User: The target is acyl carrier protein from Paraburkholderia.

Target sequence: MIETAVQKAIALQFGLGDASVNLDAPLSEYDADSLDLVELVMTIEDELDIEIPDDEFGDITLGTKLAGLTGRKLVEIATKFKG

Starting nanobody, numbered sequentially: QVQLVESGGGLVQAGGSLRLSCAASGSGFSIAHAGWYRQAPGKERELVAAILGSSATDYADSVKGRFTISRDNAKNTVYLQMNSLKPEDTAVYYCNFIIRNSYGDYEETPRYWGKGTPVTVSS

Structure prediction before any mutation:
């Protein structure tokens, strides 16, 4: 269910159909900036009823890591905080 | 009820400096993340600088080393220090805050935008 929630959040944020989201594709392909990625993570927080500390967002979204950031990585992060 | 007011823009010569401020009015909230965008005539709005949480920053390549984003949580204010300004920095600058309410939660539409402050850099 975490994977489905992340796929839905990506689709919603970037205006895609649910079936078209590849969790292994880099999020950089959607032309997201750092605050767009923050908003995506917040959608995931709300969908899964989890809380990610504000300072964790820097580690998730820093520019040097954006090229490699995927929906799969967001699933890993969400799993860590879901408990 | 939360409104953002930008200030500090204006006309400046190339090589000069400006400090933009963005203050959030109201109470019962905290700034989680913030950024400055700019939009030049005929161009799309672009992120210039972001501050995520208390200290993590991200900058557009075109402004690295010249611009610095910072925040003062006691004043609910975010700043953009712009040094070594160039004519291509000419744009309307917008602040954008992501805020949490007094319960620590985000609202449904958590991003708040300022109305913009124009900056013109003359050669």
């Amino acid at each position: 269910m975490i994977e489905t929630a992340v796929q839905k959040a990506i689709a919603l944020q970037f205006g895609l159909g649910d079936a078209s989201v590849n969790l292994d594709a880099p999020l950089s392909e959607y032309d997201a900036d750092s605050l767009d990625l923050v908003e995506l993570v917040m959608t995931i927080e709300d969908e899964l009823d989890i809380e990610i500390p504000d300072d964790e967002f820097g580690d998730i979204t820093l520019g040097t890591k954006l090229a490699g950031l995927t929906g799969r990585k967001l699933v890993e992060i969400a799993t860590k905080f879901k408990g | 009820q939360v409104q953002l007011v930008e200030s500090g823009g204006g006309l400046v010569q190339a090589g000069g400096s400006l400090r933009l401020s963005c203050a959030a009015s109201g109470s019962g909230f905290s700034i989680a993340h913030a950024g400055w965008y700019r939009q030049a005539p005929g161009k799309e709005r672009e992120l210039v600088a972001a501050i995520l949480g208390s200290s993590a920053t991200d900058y557009a390549d075109s402004v690295k080393g010249r611009f610095t984003i910072s925040r003062d949580n006691a004043k609910n204010t975010v700043y953009l220090q712009m040094n070594s300004l160039k004519p291509e920095d000419t744009a309307v600058y917008y602040c954008n805050f992501i805020i949490r309410n007094s319960y620590g939660d985000y609202e449904e539409t958590p991003r708040y935008w300022g109305k913009g402050t124009p900056v013109t850099v003359s050669s």

Model: Every structure and binding effect here is a prediction, and none has been measured.

User: The binder's A34 in CDR1 grazes target L35, while its A56 in CDR2 has no steady contact. My colleague expects A34M+A56I to bind more poorly than the starting design. Is that so?

Model: Yes, predicted binding is far worse, with no reliable pose. The larger side chains may not fit this arrangement. The starting sequence remains the working design.

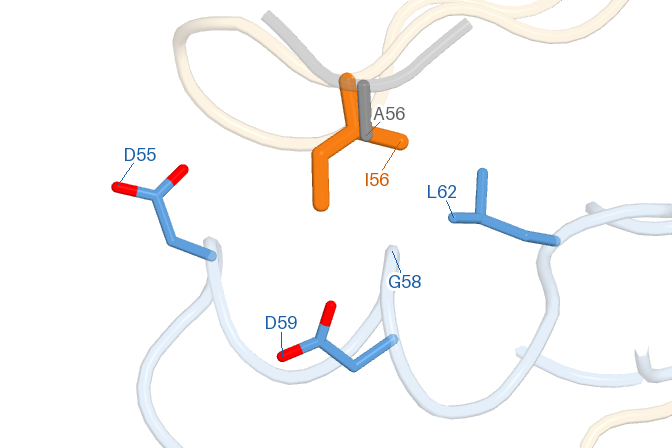
A56I overlaid on the earlier pose near target D55 and L62, with the old side chain gray, the new one orange and target residues blue. The close-ups each come from a single predicted structure, whose polar contacts are dashed; some don't hold up in repeat predictions, and the text doesn't count them.

User: Binder G35 in CDR1 and G53 in CDR2 brush target L35 and D54, respectively. How is predicted binding affected by G35S+G53L?

Model: Very negatively, and no clear pose emerges. Glycine fits tight spaces and unusual backbone turns, which either site might require.

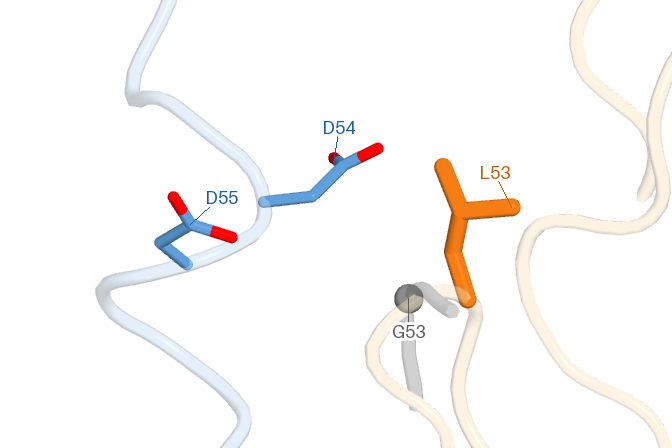
G53L beside target D54 and D55.

User: Binder S54 in CDR2 has no stable contact. R111 in CDR3 lies against target L35 and E39 and forms salt bridges with D36 and E39. With S54Q+R111K, is modelled binding tightened or loosened?

Model: Loosened. Q54 gains a backbone hydrogen bond with target D55, and binder A56 meets target G58, but K111 retains only the E39 bridge. Arginine's broad charged tip probably spans two acids better than lysine's.

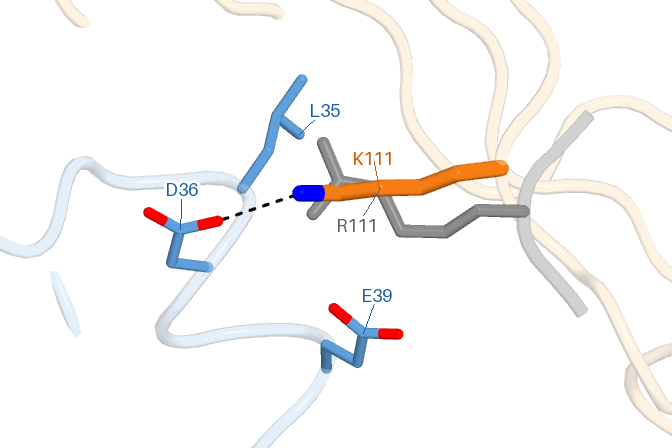
R111K with target L35, D36 and E39.

User: Binder D58 in CDR2 nestles against target S34 and hydrogen-bonds to it, while binder A34 skims target L35. A34D+D58Y: keep or toss?

Model: Toss; predicted binding worsens sharply, with no dependable pose. Tyrosine may be too large to preserve the hydrogen bond, or D34 may put charge somewhere poorly solvated.

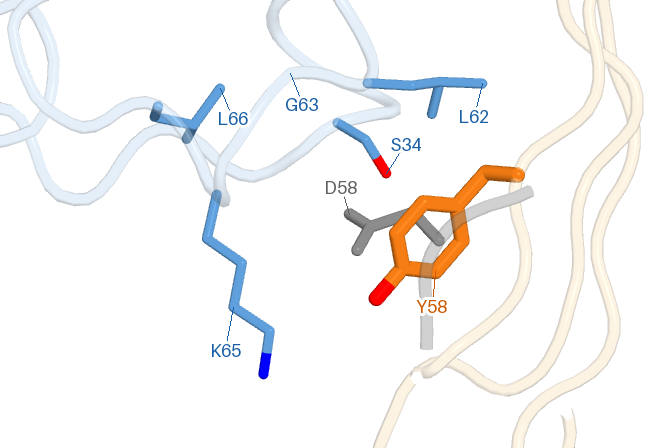
D58Y near target S34, L62 and G63.

User: Binder Y106 in CDR3 rests on target M42, and T57 in CDR2 has no regular partner. Does T57K+Y106L reduce predicted affinity?

Model: Yes, greatly, and the pose becomes uncertain. Aromatic rings pair well with methionine, so losing the ring could matter, though K57 may contribute.

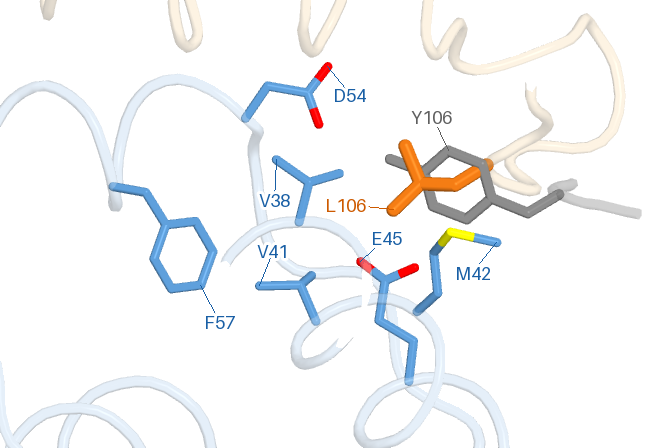
Y106L near target V38, M42 and E45.

User: Binder A32 in CDR1 makes no steady contact, and D58 has its hydrogen bond to target S34. Is A32L+D58G a help, a hindrance or neither?

Model: A major predicted hindrance, leaving no credible pose. Glycine has no side chain to accept that bond, a plausible cause, although L32's effect cannot be separated.

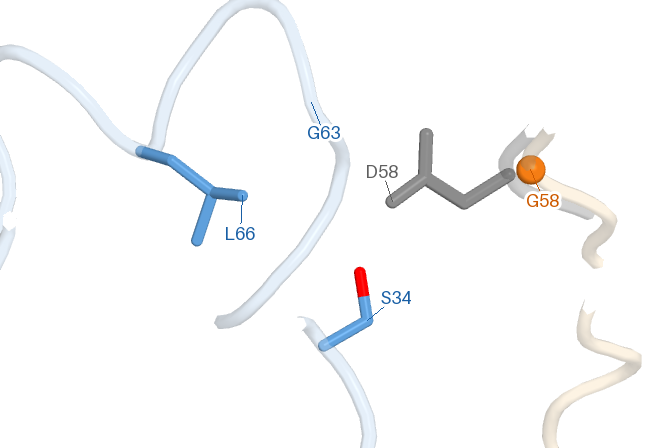
D58G overlaid on the earlier pose near target S34 and G63.

User: In the binder's CDR2, A50 lightly touches target S34 and L35, and L52 sits against L35 and V38. My colleague expects weaker binding from A50V+L52G. Do you agree?

Model: Yes, far weaker in the prediction, with no settled pose. Removing leucine probably uncovers a hydrophobic patch that valine at 50 cannot cover instead.

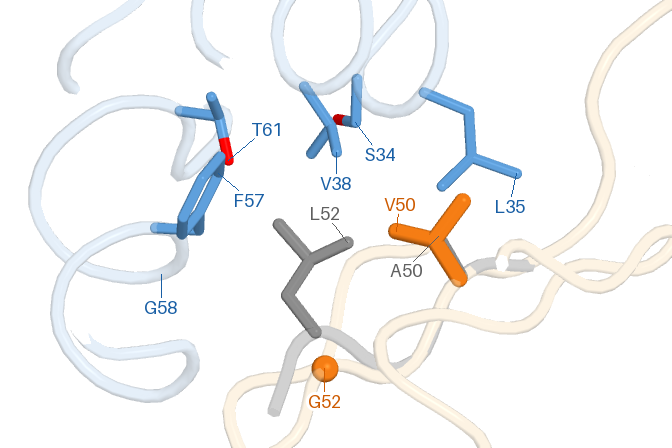
A50V+L52G overlaid on the earlier pose near target S34, L35 and V38.

User: In the binder's CDR3, T109 has no steady contact and P110 leans on target M42. How does T109I+P110G affect predicted binding?

Model: Positively, and this becomes the working design. The pose shifts, and I109 takes over against M42 as G110 lets go. Binder A32, L47 and I98 gain contacts with target M42, L35 and E39, respectively, while binder D58 stops packing against target S34 but keeps its hydrogen bond. Glycine's flexibility may let the hydrophobic isoleucine reach the methionine.

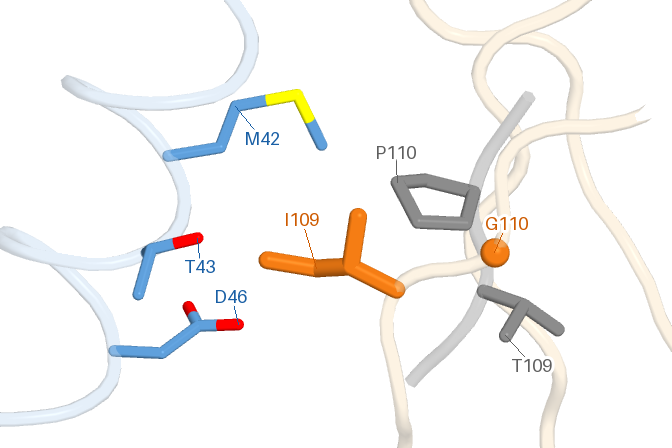
T109I+P110G beside target M42, T43 and D46.

User: Binder D58 now hydrogen-bonds to target S34 and the backbone of G63, which it also lies against. Binder G35 grazes target L35. Does G35F+D58E tighten or loosen modelled binding?

Model: It loosens it greatly, and the binder has no clear placement. Glutamate keeps the charge but may overshoot those partners, and phenylalanine may crowd L35.

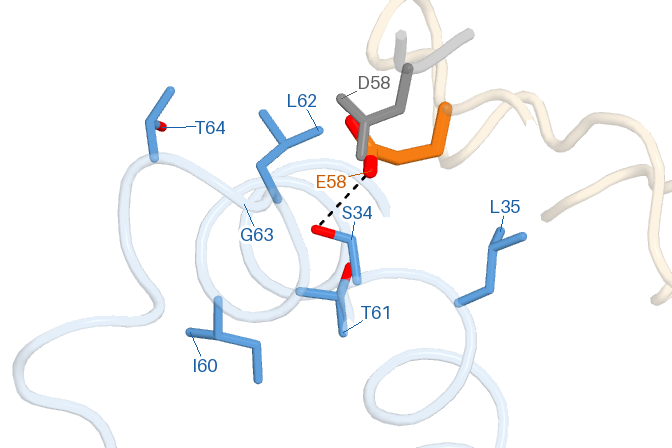
D58E near target S34, L62 and G63.

User: Binder A34 still skims target L35, and binder A56 lacks a stable partner. A34M+A56I on the current working design: keep or toss?

Model: Keep; predicted binding improves, so both join the working design. M34 only grazes target L35, I56 brushes target D54, and binder D58 gains contact with target I60. These light contacts explain little. The same pair fares badly on the starting sequence, so the altered CDR3 and shifted pose perhaps make room for it.

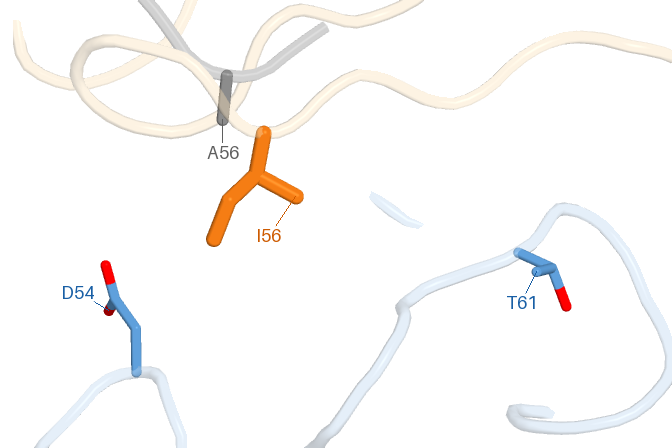
A56I near target D54 and T61.

User: Binder A32 now rests on target M42, while binder G110 has no steady contact. Does A32K+G110P reduce predicted affinity?

Model: Yes, severely, with no trustworthy pose. Restoring the rigid proline might pull I109 off M42, but this pair alone cannot clear the lysine.

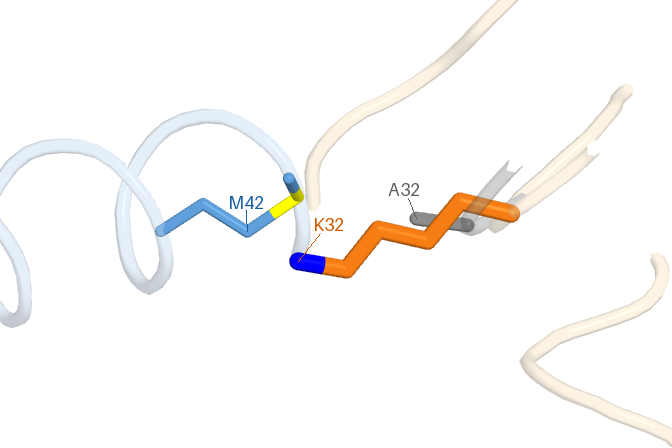
A32K overlaid on the earlier pose beside target M42.

User: Binder I56 just reaches target D54, and I98 in CDR3 contacts target L35, E39 and M42. What is your verdict on I56A+I98D?

Model: A large predicted hindrance, with the pose unresolved. D98 would put negative charge beside two hydrophobic residues and an acid, which seems more costly than losing I56's light touch.

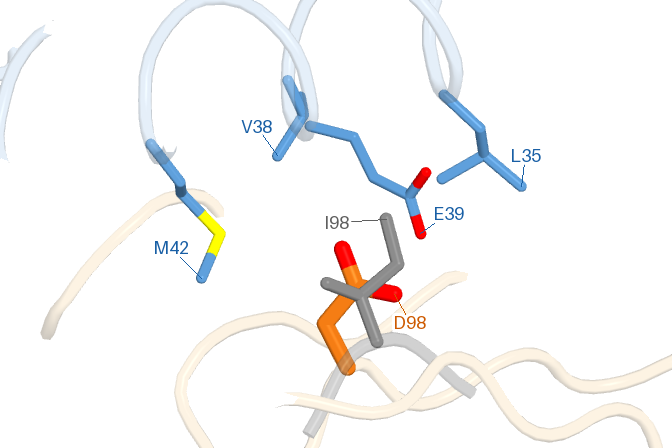
I98D among target L35, V38, E39 and M42.

User: Binder H33 in CDR1 lies against target V38, while binder T57 has no regular partner. Is my colleague right to expect poorer binding from H33F+T57L?

Model: Yes, predicted binding is much poorer and no pose is convincing. Phenylalanine ought to suit valine, so the contacts offer no clear explanation. Histidine's size or polarity may matter, or L57 may disturb CDR2.

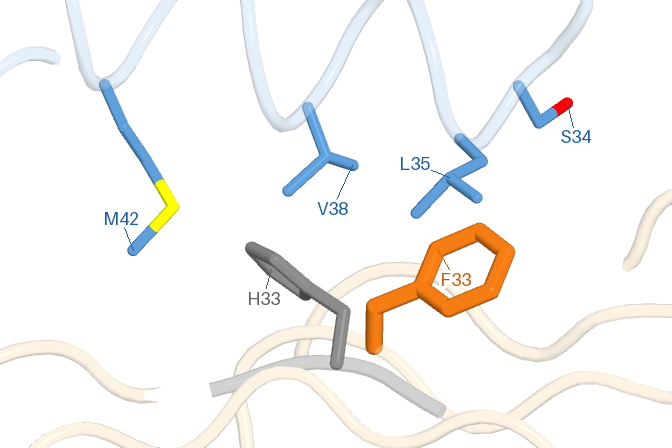
H33F near target L35, V38 and M42.

User: Binder R100 in CDR3 lies along target M42 and forms a salt bridge with D46. Binder G35 brushes target L35. How does G35K+R100F affect predicted binding?

Model: Very negatively, with no reliable pose. Phenylalanine cannot form the bridge, and lysine may lack room at 35.

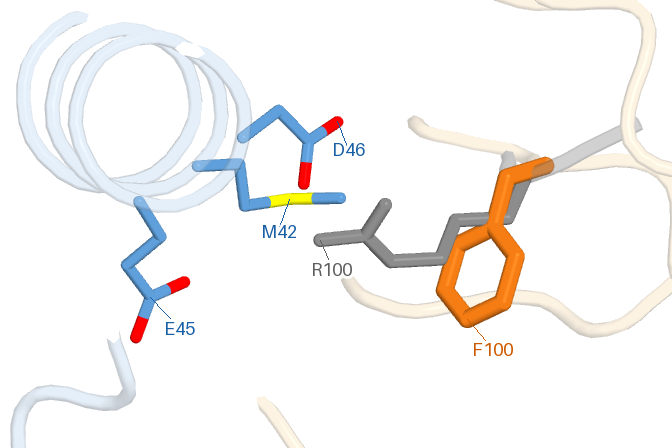
R100F overlaid on the earlier pose near target M42, E45 and D46.

User: Binder A32 contacts target M42, and binder M34 skims target L35. With A32K+M34A, is modelled binding tightened or loosened?

Model: Seemingly neither, so the working design stands. K32 and A34 preserve those contacts. Binder L47 gains target T64, and binder D58 trades packing against target I60 for G63. Lysine is evidently tolerated here, which points toward the proline as the trouble in A32K+G110P.

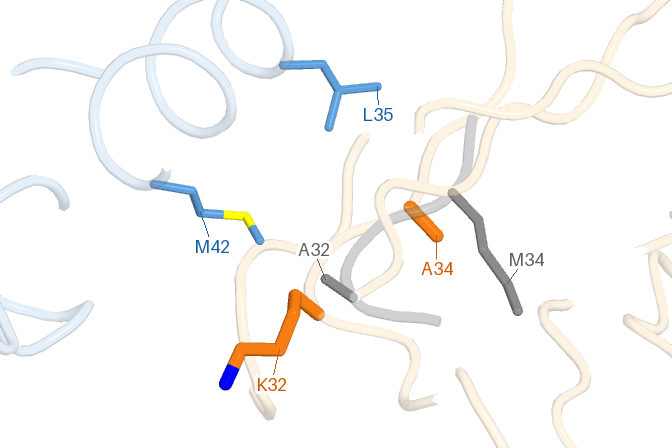
A32K+M34A with target L35 and M42.

User: Binder R100 bridges to target D46 and touches M42. Binder R111 bridges to target D36 and E39 and lies against L35 and E39. R100M+R111H: keep or toss?

Model: Toss; predicted binding drops steeply, with no clear pose. Methionine is neutral and histidine mostly so, which probably leaves all three acids without their partners.

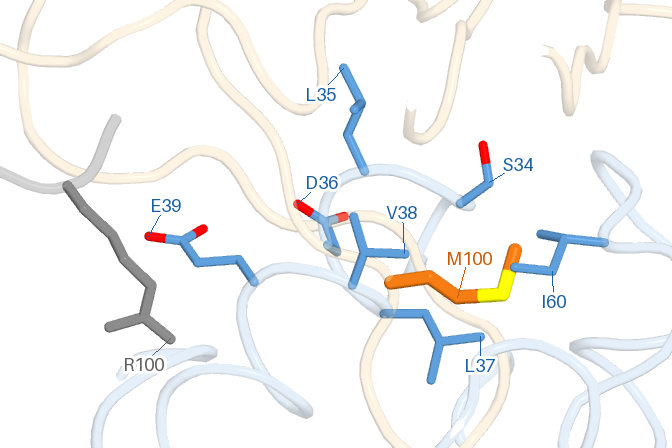
R100M overlaid on the earlier pose, with target L35, D36 and E39 drawn.

User: Binder M34 grazes target L35, and binder I98 spans target L35, E39 and M42. Does M34H+I98V reduce predicted affinity?

Model: Yes, it does. H34 still grazes L35, but V98 keeps only M42. Binder L52 gains target S34, while binder D58 loses target I60. Valine is one carbon shorter and probably cannot span the helical face, though histidine may share the blame.

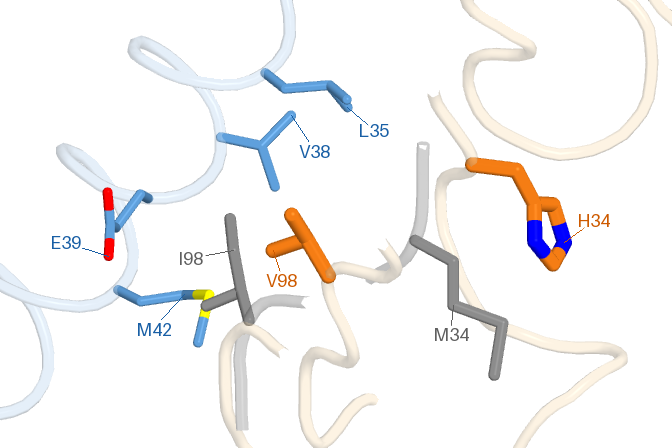
M34H+I98V near target L35, E39 and M42.

User: Binder A32 sits against target M42, and I99 in CDR3 has no steady contact. Is A32K+I99V a help, a hindrance or neither?

Model: A predicted help, and it becomes the working design. K32 holds the M42 contact, V99 just reaches M42, and binder I109 adds target T43. Binder D58 loses target I60, and R111 stops packing against target E39 while retaining the salt bridge. Lysine's hydrocarbon stem may suit methionine and its charge the acidic surroundings, but neither substitution is tested alone.

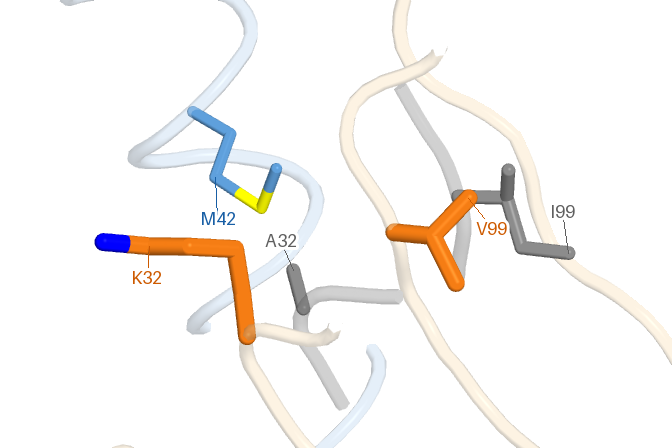
A32K+I99V beside target M42.

User: Binder I56 now rests against target D54, and binder R111 touches target L35 and bridges to D36 and E39. My colleague expects I56T+R111S to bind more poorly. What is your opinion?

Model: The prediction agrees: far more poorly, with no dependable pose. Short, neutral serine cannot replace those bridges, and threonine may also weaken the D54 contact.

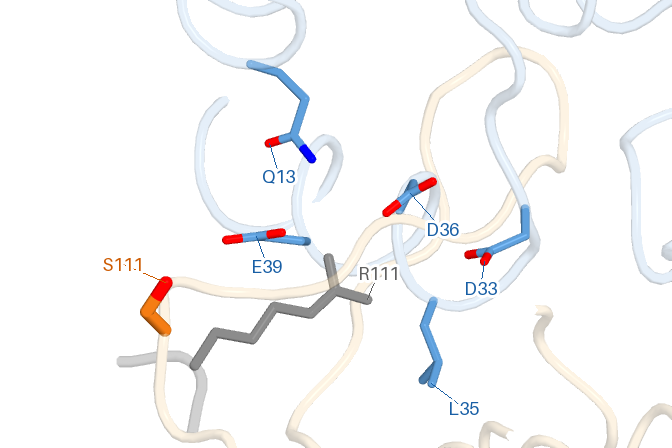
R111S overlaid on the earlier pose near target L35, D36 and E39.

User: Which design is best overall, and what does this target want?

Model: The best carries A32K+A34M+A56I+I99V+T109I+P110G. It is predicted to bind far better than the start, with a confidently modelled interface.

Final sequence: QVQLVESGGGLVQAGGSLRLSCAASGSGFSIKHMGWYRQAPGKERELVAAILGSSITDYADSVKGRFTISRDNAKNTVYLQMNSLKPEDTAVYYCNFIVRNSYGDYEEIGRYWGKGTPVTVSS

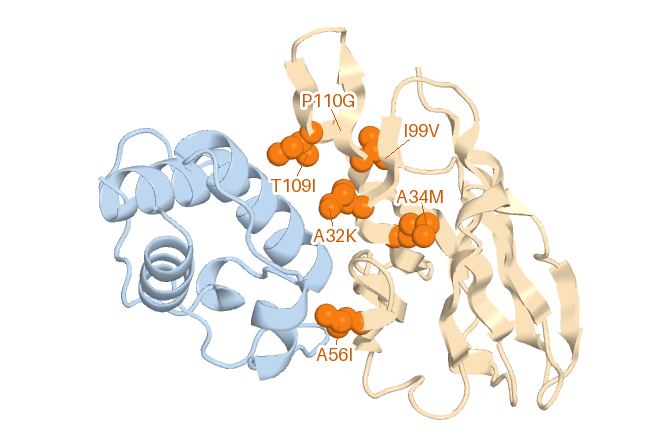
The whole final complex, with the target pale blue, the binder pale orange and side chains that differ from the start as orange spheres.

The predictions favor covering the target's helical patch of L35, V38 and M42 with nonpolar surface. Binder I98 spans L35 to M42, A50 meets L35, H33 and L52 cover V38, and K32 and I109 lie against M42, with flexible G110 following I109.

Around that patch, they favor arginines facing the acids: binder R111 for target D36 and E39, and R100 for E45 and D46. They also favor a short hydrogen-bond acceptor, binder D58, for target S34, and isoleucine at 56 against target D54. Framework Y37 and L47, never varied, contact target D33 and L35, with Y37 hydrogen-bonding to D33.

The predictions argue against replacing either arginine or D58, shortening or charging I98, stripping L52, enlarging G35 and restoring P110 beside I109. Since substitutions always come in pairs, these preferences are inferences, and a pair that fares badly on one design can help another.